# Mutating a nanobody against a PIN domain protein

The target was a PIN domain-containing protein from the Microgenomates group.

Target sequence: MDRVVLDTDTLIDYSKGYAPWIDTAMQTGSIRPVLPTIVIAEFFASKTLDDPYEIEVADRTFALFDRQDLTEPIAKTLGGLLRHKTYPVGAGTADLIIAATALSLQAPLATRNTAHFRSIPGLAFFPKVLP

Starting nanobody, numbered sequentially along its chain: QVQLQESGGGLVQPGGSLRLSCAASGFTVSNFAMGWFRQAPGKEREFVAASIAVGGRTNYADSVKGRFTISTDNAKNTVYLQMNSLNSGDTAVYYCAARMNLMLPLDDIGTYHYWGQGTQVTVSS

A model of the two together, with the target as the first chain:
Amino acid sequence: MDRVVLDTDTLIDYSKGYAPWIDTAMQTGSIRPVLPTIVIAEFFASKTLDDPYEIEVADRTFALFDRQDLTEPIAKTLGGLLRHKTYPVGAGTADLIIAATALSLQAPLATRNTAHFRSIPGLAFFPKVLP
Amino acid sequence: QVQLQESGGGLVQPGGSLRLSCAASGFTVSNFAMGWFRQAPGKEREFVAASIAVGGRTNYADSVKGRFTISTDNAKNTVYLQMNSLNSGDTAVYYCAARMNLMLPLDDIGTYHYWGQGTQVTVSS
């Protein structure tokens, strides 16, 4: 089962019903969506999550996903990106953690903004971006 | 493999009652949003009732509120629709549906990804 790492915008789209491919992927088992926990942190930064009901429905939905913490191997991959400056100008820390997660898992990244991440060596995209 | 199998449909007199069952496999019903939809001949499929375990939340179409009750039996991984005070407008094929995303409106048919094959309910006049 192939893994796909989700970025924050993709999770937000899913929460609003705009990424139904995620439900299909989990239903069929053809690909396995992975949530970096930094993506969860960014999602929970919304003030709508002050409501205990919204917290619980989000928690229960995300519990169905494979969640990926910032592990030491991923942190070392991130360190490499920072050391070699192989990332786009203006990339935020969360973006780099997400990219390092995808690289360390050898999994493509699902993002609406492939141009933002394209300078990162070895990073693949879902759906695959062809020349 | 996610599967939903409805049962309990049949012929019933006006004012009568039926209980529909939806046996689920391949997932745990308490982790999903579970819904009932129906389609009368010549009409589009419409929302009837839905529930999630979070906060014991339920939602009912106005046309069935007070007459129909959705419930779950977690030990049997089964969702029920108790239908009371049935009338001819309730004649339809009833479908069980499920989705993982708990954050969307319960009555939005387009958000449900898993569907049963349906069970016929006929209210005789």
């Amino acid at each position: 089962m192939d893994r796909v790492v989700l970025d924050t915008d993709t999770l937000i789209d899913y929460s609003k019903g705009y990424a139904p491919w995620i439900d299909t992927a989990m239903q069929t088992g053809s690909i396995r969506p992975v949530l970096p926990t930094i993506v969860i942190a960014e999602f929970f930064a919304s003030k709508t999550l002050d409501d205990p009901y919204e917290i619980e429905v989000a928690d229960r939905t995300f519990a169905l996903f494979d969640r990926q913490d910032l592990t030491e191997p991923i942190a070392k991959t991130l360190g490499g990106l920072l050391r070699h400056k192989t990332y786009p100008v203006g990339a935020g820390t969360a973006d780099l953690i997400i990219a390092a997660t995808a690289l360390s898992l050898q999994a493509p990244l699902a993002t609406r903004n492939t141009a933002h991440f394209r300078s990162i060596p070895g990073l693949a995209f879902f759906p695959k971006v062809l020349p | 493999q996610v599967q939903l199998q409805e049962s309990g449909g049949g012929l019933v007199q006006p004012g009568g009652s039926l209980r529909l069952s939806c046996a689920a496999s391949g997932f745990t019903v308490s982790n999903f949003a579970m819904g009932w939809f129906r389609q009368a001949p010549g009409k589009e499929r419409e929302f009837v009732a839905a529930s999630i375990a979070v906060g014991g939340r339920t939602n009912y179409a106005d046309s069935v509120k007070g007459r129909f009750t959705i419930s779950t039996d977690n030990a049997k991984n089964t969702v029920y629709l108790q239908m009371n005070s049935l009338n001819s407008g309730d004649t339809a094929v009833y479908y069980c549906a499920a989705r993982m995303n708990l954050m969307l409106p319960l009555d939005d048919i387009g958000t449900y990804h898993y569907w049963g094959q349906g069970t016929q309910v006929t209210v005789s006049s």

All the structures and effects on binding here are a prediction model's guesses, presumably reasonable ones, and none was measured.

## Trial 1: Ile52 to Phe and Val54 to Arg

Two mutations in the nanobody's CDR2 loop, Ile52 to Phe and Val54 to Arg, were together predicted to be deleterious. Both original residues rested against the target's Tyr53, and Val54 also met Glu56, Val57 and Arg60 along that helix. The variant could not be placed reliably on the target. Extra bulk, or a positive charge near Arg60, may have been responsible. The starting design remained the current lead.

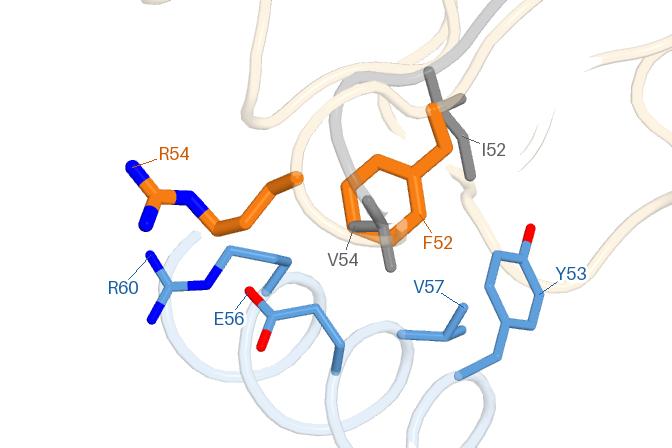
Ile52 to Phe and Val54 to Arg, with old side chains in gray, new ones in orange, and the target's Tyr53, Glu56, Val57 and Arg60 in blue. These views use one predicted model apiece and draw its polar contacts as dashes; a bond that most other predictions lack is treated as absent in the text.

## Trial 2: Leu102 to Ala and Met103 to Ile

In CDR3, Leu102 to Ala with Met103 to Ile was predicted to be strongly deleterious. Leu102 had lain against the target's Val57 and Arg60, its backbone hydrogen-bonded to Thr61, while Met103 reached among Ser15, Val57, Ala58, Thr61 and Phe62. No dependable binding mode emerged. Shortening one side chain and branching the other probably left this largely nonpolar patch poorly filled.

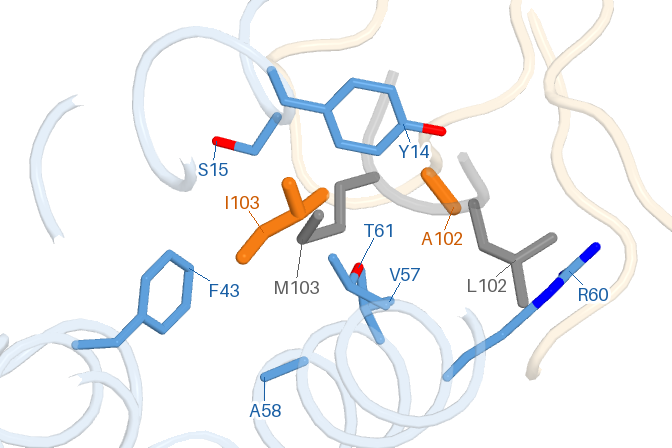
Leu102 to Ala and Met103 to Ile, near the target's Ser15, Val57, Arg60 and Thr61.

## Trial 3: Arg57 to Phe and Leu102 to Ile

The prediction for the nanobody's Arg57 to Phe plus Leu102 to Ile was strongly deleterious. Arg57, in CDR2, had leaned on the target's Tyr53, and the new complex was too uncertain to interpret. Isoleucine branches closer to the backbone than leucine and may have fitted badly beside the target's Val57, but either mutation could have caused the loss.

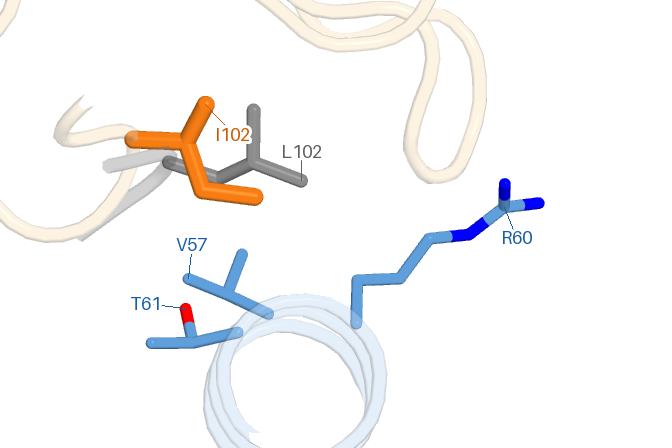
Leu102 to Ile, with the target's Val57, Arg60 and Thr61.

## Trial 4: Met100 to Val

On its own, Met100 to Val in CDR3 was predicted to be strongly deleterious. Methionine had stretched across the target's Asp23, Met26 and Leu64, and with valine the nanobody found no convincing position. A short, branched side chain presumably lacked the reach, despite being hydrophobic too.

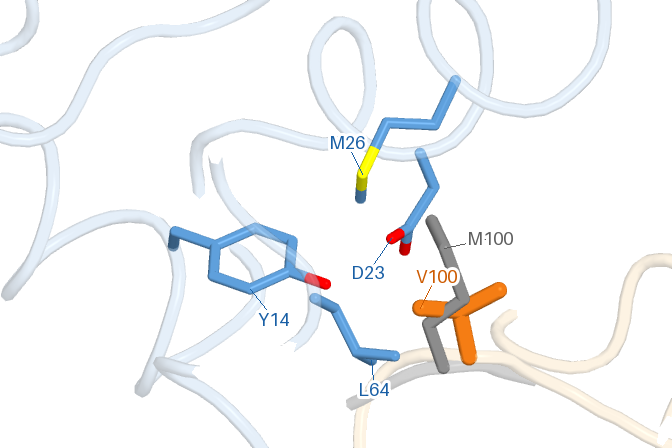
Met100 to Val, among the target's Tyr14, Asp23, Met26 and Leu64.

## Trial 5: His113 to Gly

Further along CDR3, His113 to Gly was predicted to be strongly beneficial. Histidine had sat against the target's Asp23 and hydrogen-bonded to it, whereas glycine only grazed Gln27. Those contacts did not explain the gain. Glycine tolerates backbone angles that other residues resist and takes up little room, so it may have let the loop settle better. This variant became the current lead.

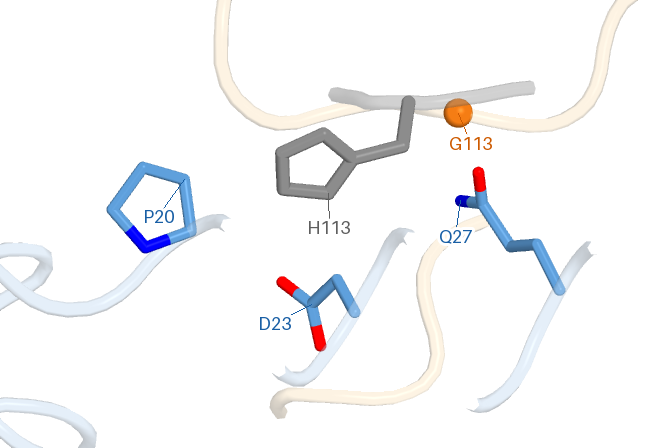
His113 to Gly, facing the target's Pro20, Asp23 and Gln27.

## Trial 6: Ile52 to Arg and Met103 to Phe

Added to the new lead, Ile52 to Arg and Met103 to Phe were predicted to be strongly deleterious. Arg52 pressed against the target's Val57, which isoleucine had only brushed. Phe103 kept most of methionine's partners, exchanging the target's Phe62 for Phe43. Nearby, however, the nanobody's Val54 lost its contact with Tyr53, and Leu102 came away from Val57 and Arg60. The larger residues seemed to fit at their neighbours' expense.

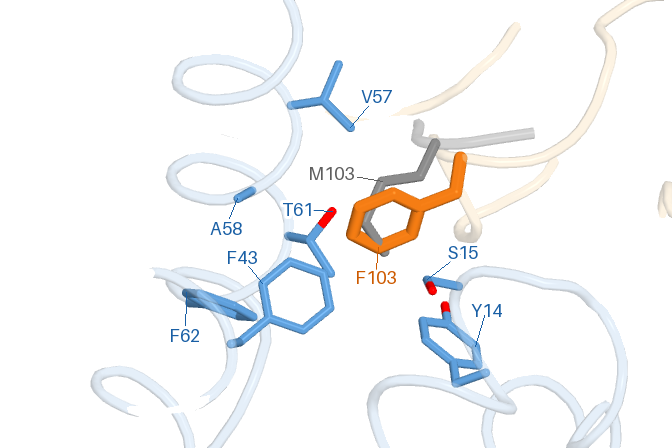
Met103 to Phe, among target residues including Tyr14, Phe43, Val57 and Phe62.

## Trial 7: Val54 to Met and Leu104 to Ser

Pairing Val54 to Met with Leu104 to Ser gave a strongly deleterious prediction. Val54 had nestled against the target helix around Val57, and Leu104 had covered the target's Lys16 and Gly17. The variant's placement was unreliable. Methionine may have been too long for one site, or serine too small and polar for the other.

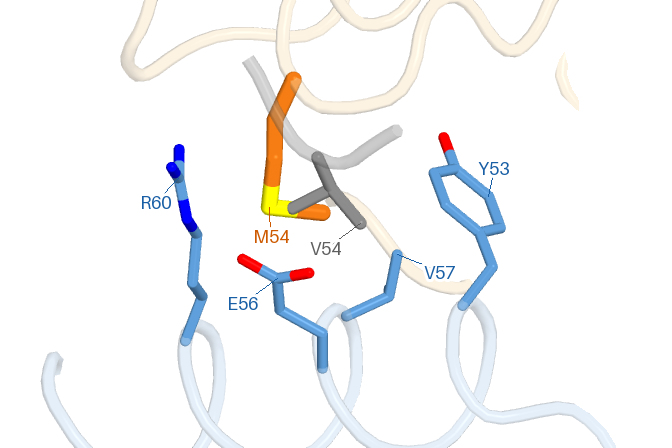
Val54 to Met, beside the target's Tyr53, Glu56, Val57 and Arg60.

## Trial 8: Val54 to Ile and Gly113 to Asp

Val54 to Ile and Gly113 to Asp were jointly predicted to be strongly deleterious. There was no trustworthy complex to inspect. Isoleucine added only a carbon at the helix contact, while aspartate replaced the flexible glycine and may have brought negative charge near the target's Asp23. Their effects could not be separated.

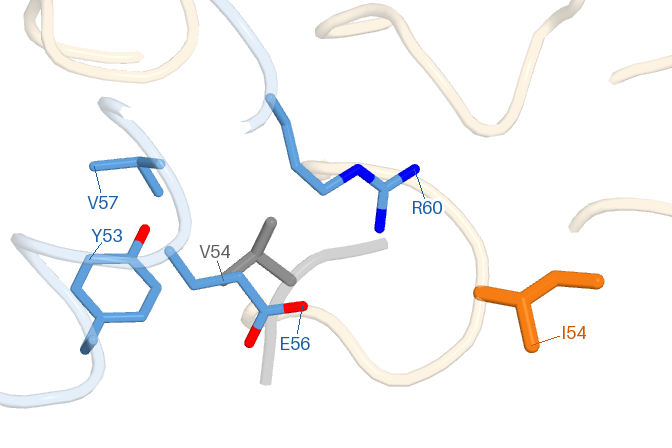
Val54 to Ile, with the variant laid onto the earlier design's pose near the target's Tyr53, Glu56, Val57 and Arg60.

## Trial 9: Leu104 to Val

Changing Leu104 to Val was predicted to be deleterious. Both side chains contacted the target's Lys16 and Gly17, so the partners alone offered no explanation. Perhaps the longer leucine covered the lysine's hydrocarbon stem and the adjoining backbone more fully.

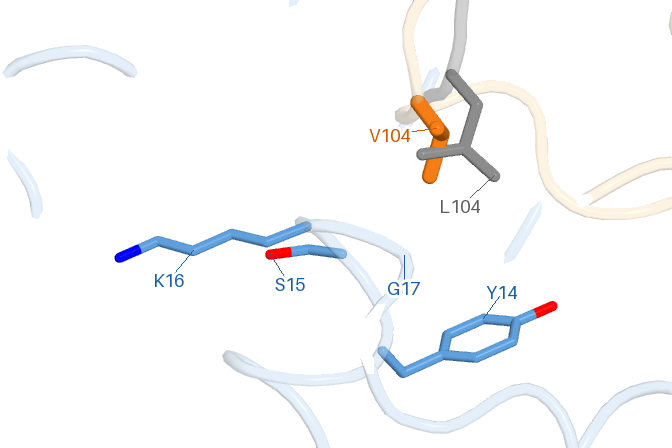
Leu104 to Val, alongside target residues Tyr14 through Gly17.

## Trial 10: Gly113 to Arg

For Gly113 to Arg, the predicted effect was strongly deleterious. Arginine swapped glycine's faint contact with the target's Gln27 for faint ones with Pro20 and Thr24. Meanwhile, Val54 parted from the target's Tyr53, and Leu102 lost both its contact with Val57 and its backbone hydrogen bond to Thr61. A change at the edge had apparently disturbed the centre of the interface.

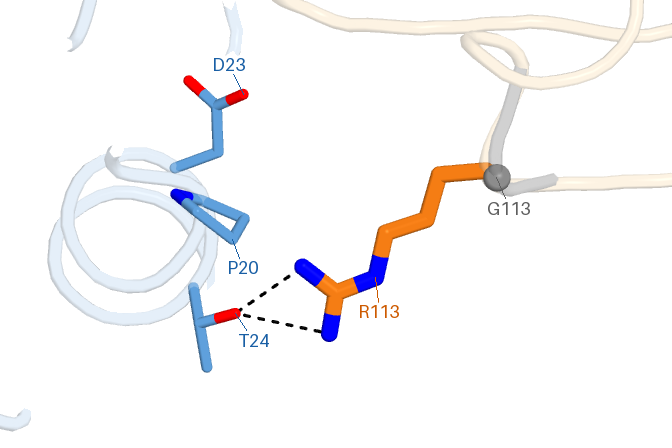
Gly113 to Arg, with the old binder laid onto the new pose near the target's Pro20, Asp23 and Thr24.

## Trial 11: Gly113 to Ser

Gly113 to Ser was predicted to be strongly deleterious. Serine found no lasting partner on the target. Met100 regained a contact with the target's Asp23, but Leu102 lost Val57 and the bond to Thr61, and Met103 lost Ala58. Such disruption from so small a side chain supported the idea that the loop relied on glycine's backbone freedom.

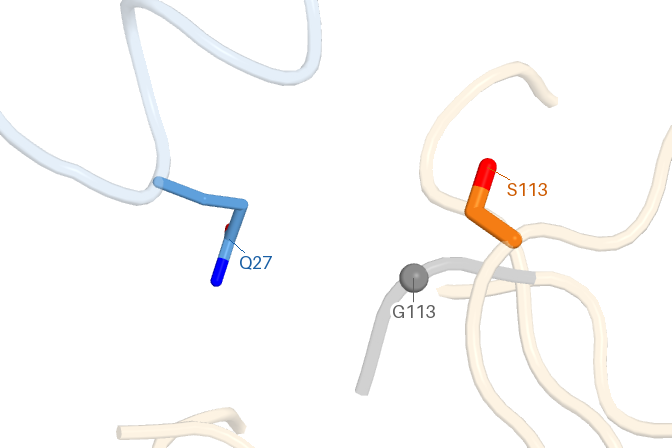
Gly113 to Ser, shown with the target's Gln27.

## Trial 12: Ile52 to Val and Gly113 to Leu

The combination of Ile52 to Val and Gly113 to Leu was predicted to be strongly deleterious. In the current lead, Ile52 merely skimmed the target's Tyr53 and Val57, as Gly113 did Gln27, yet the variant had no well-defined position. The single mutations at 113 made the loss of glycine the likelier cause, although Val52 was never tested alone.

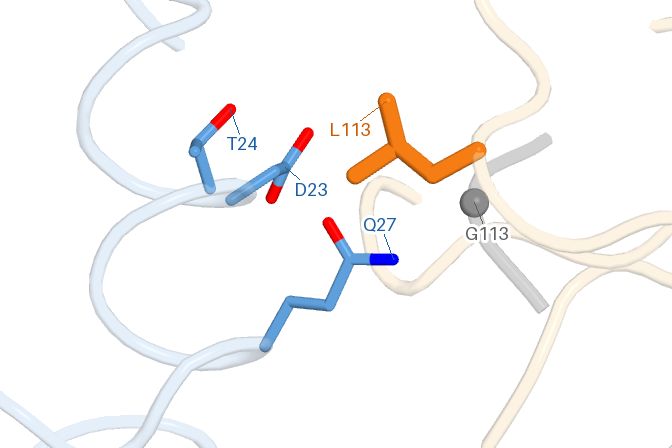
Gly113 to Leu, near the target's Asp23, Thr24 and Gln27.

## Trial 13: Ala53 to Ser and Gly56 to Asp

In the nanobody's CDR2, Ala53 to Ser with Gly56 to Asp was predicted to be beneficial. Alanine had scarcely reached the target's Arg60, whereas serine, only a hydroxyl larger, formed a hydrogen bond with it. Neither glycine nor aspartate at 56 made a consistent contact. The new bond was a plausible explanation, but aspartate could also have helped through charge or loop shape. Both mutations joined Gly113 in the current lead.

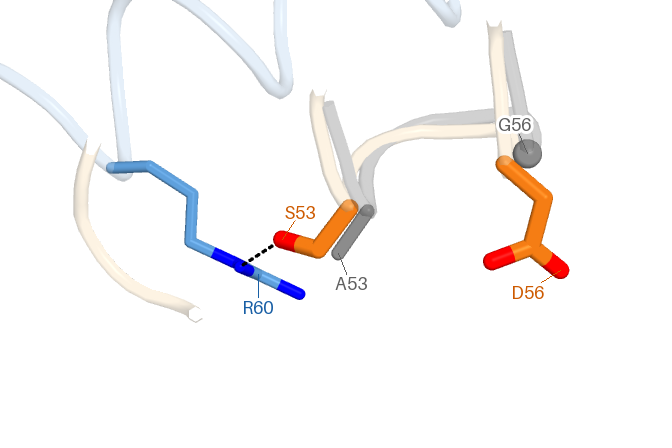
Ala53 to Ser and Gly56 to Asp, with the target's Arg60.

## Trial 14: Asn101 to His

Back in CDR3, Asn101 to His drew a strongly deleterious prediction. Asparagine had tucked against the target's Tyr14 and hydrogen-bonded to its backbone. With histidine, the binding mode became uncertain. Histidine can form hydrogen bonds too, but a backbone partner has little freedom to move, and the ring probably missed the required geometry.

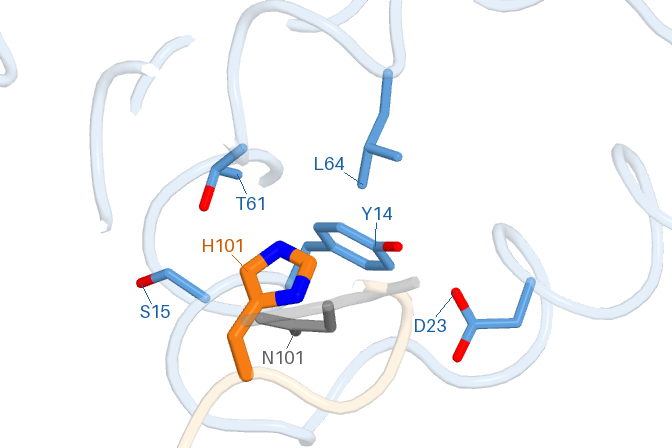
Asn101 to His, near the target's Tyr14, Ser15, Asp23, Thr61 and Leu64.

## Trial 15: Asn101 to Phe

At the same position, Asn101 to Phe was predicted to be strongly deleterious. No reliable complex resulted, and phenylalanine's side chain had no way to hydrogen-bond to the target's Tyr14. Taken with histidine, this suggested a site suited to a compact polar group.

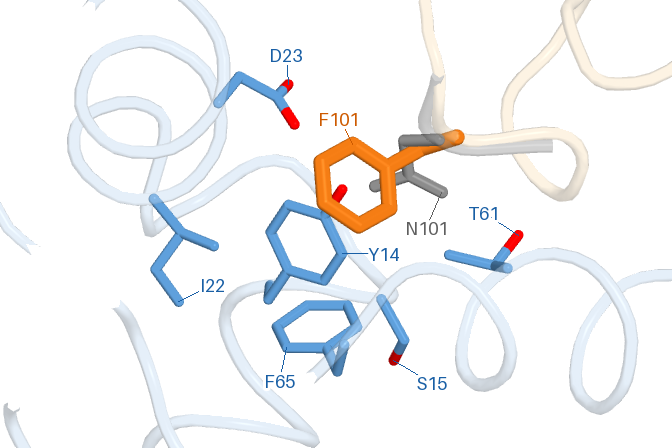
Asn101 to Phe, with the variant laid onto the earlier design's pose near the target's Tyr14, Ile22, Thr61 and Phe65.

## Trial 16: Tyr114 to Leu

Tyr114 to Leu, in CDR3, was predicted to be beneficial. Tyrosine had rested on the target's Gln27, which leucine touched only lightly, and Met100 recovered its contact with the target's Asp23. Removing the ring may have eased the loop's approach. The Met100 contact could not guarantee a gain, however, since it had also appeared with the deleterious Ser113. Leu114 was carried into the current lead.

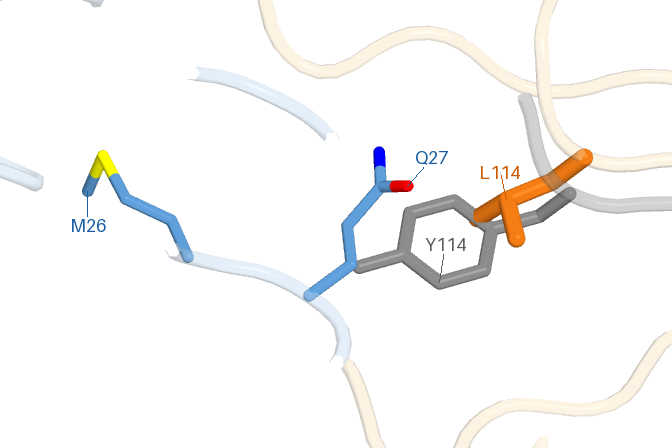
Tyr114 to Leu, beside the target's Met26 and Gln27.

## The final design

The best design combined His113 to Gly, Ala53 to Ser, Gly56 to Asp and Tyr114 to Leu. Relative to the start, the set was predicted to be strongly beneficial, and the interface was modelled with confidence.

Final sequence: QVQLQESGGGLVQPGGSLRLSCAASGFTVSNFAMGWFRQAPGKEREFVAASISVGDRTNYADSVKGRFTISTDNAKNTVYLQMNSLNSGDTAVYYCAARMNLMLPLDDIGTYGLWGQGTQVTVSS

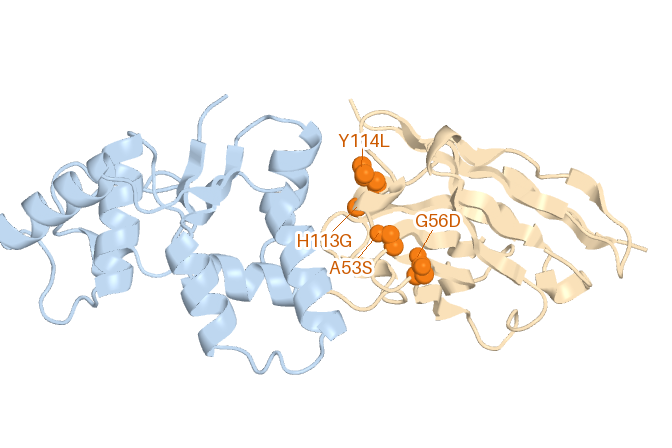
The whole final complex, with the target pale blue, the nanobody pale orange, and side chains that differ from the start as orange spheres.

## What this target wanted from a binder

The predictions favored keeping the CDR3 core. That meant long, flexible methionines at 100 and 103, reaching the target's Met26 and Phe62 respectively, and a compact Asn101 bonded to the Tyr14 backbone. It also meant leucines at 102 and 104, covering the target's Val57 and Lys16. The evidence was clearest at 100, 101 and 104, each mutated alone.

In CDR2, they favored a small hydrophobic Val54 against the helix, Arg57 on the target's Tyr53, and Ser53, accompanied by Asp56, bonding to the target's Arg60. From CDR1, the untested Ser30 and Asn31 contacted the target's Arg60 and Leu64.

At the edge, glycine was preferred at 113 and leucine over tyrosine at 114. The predictions argued against shortening the core's hydrophobic side chains, placing a ring at 101, crowding the helix with several larger residues, or restoring a side chain at 113.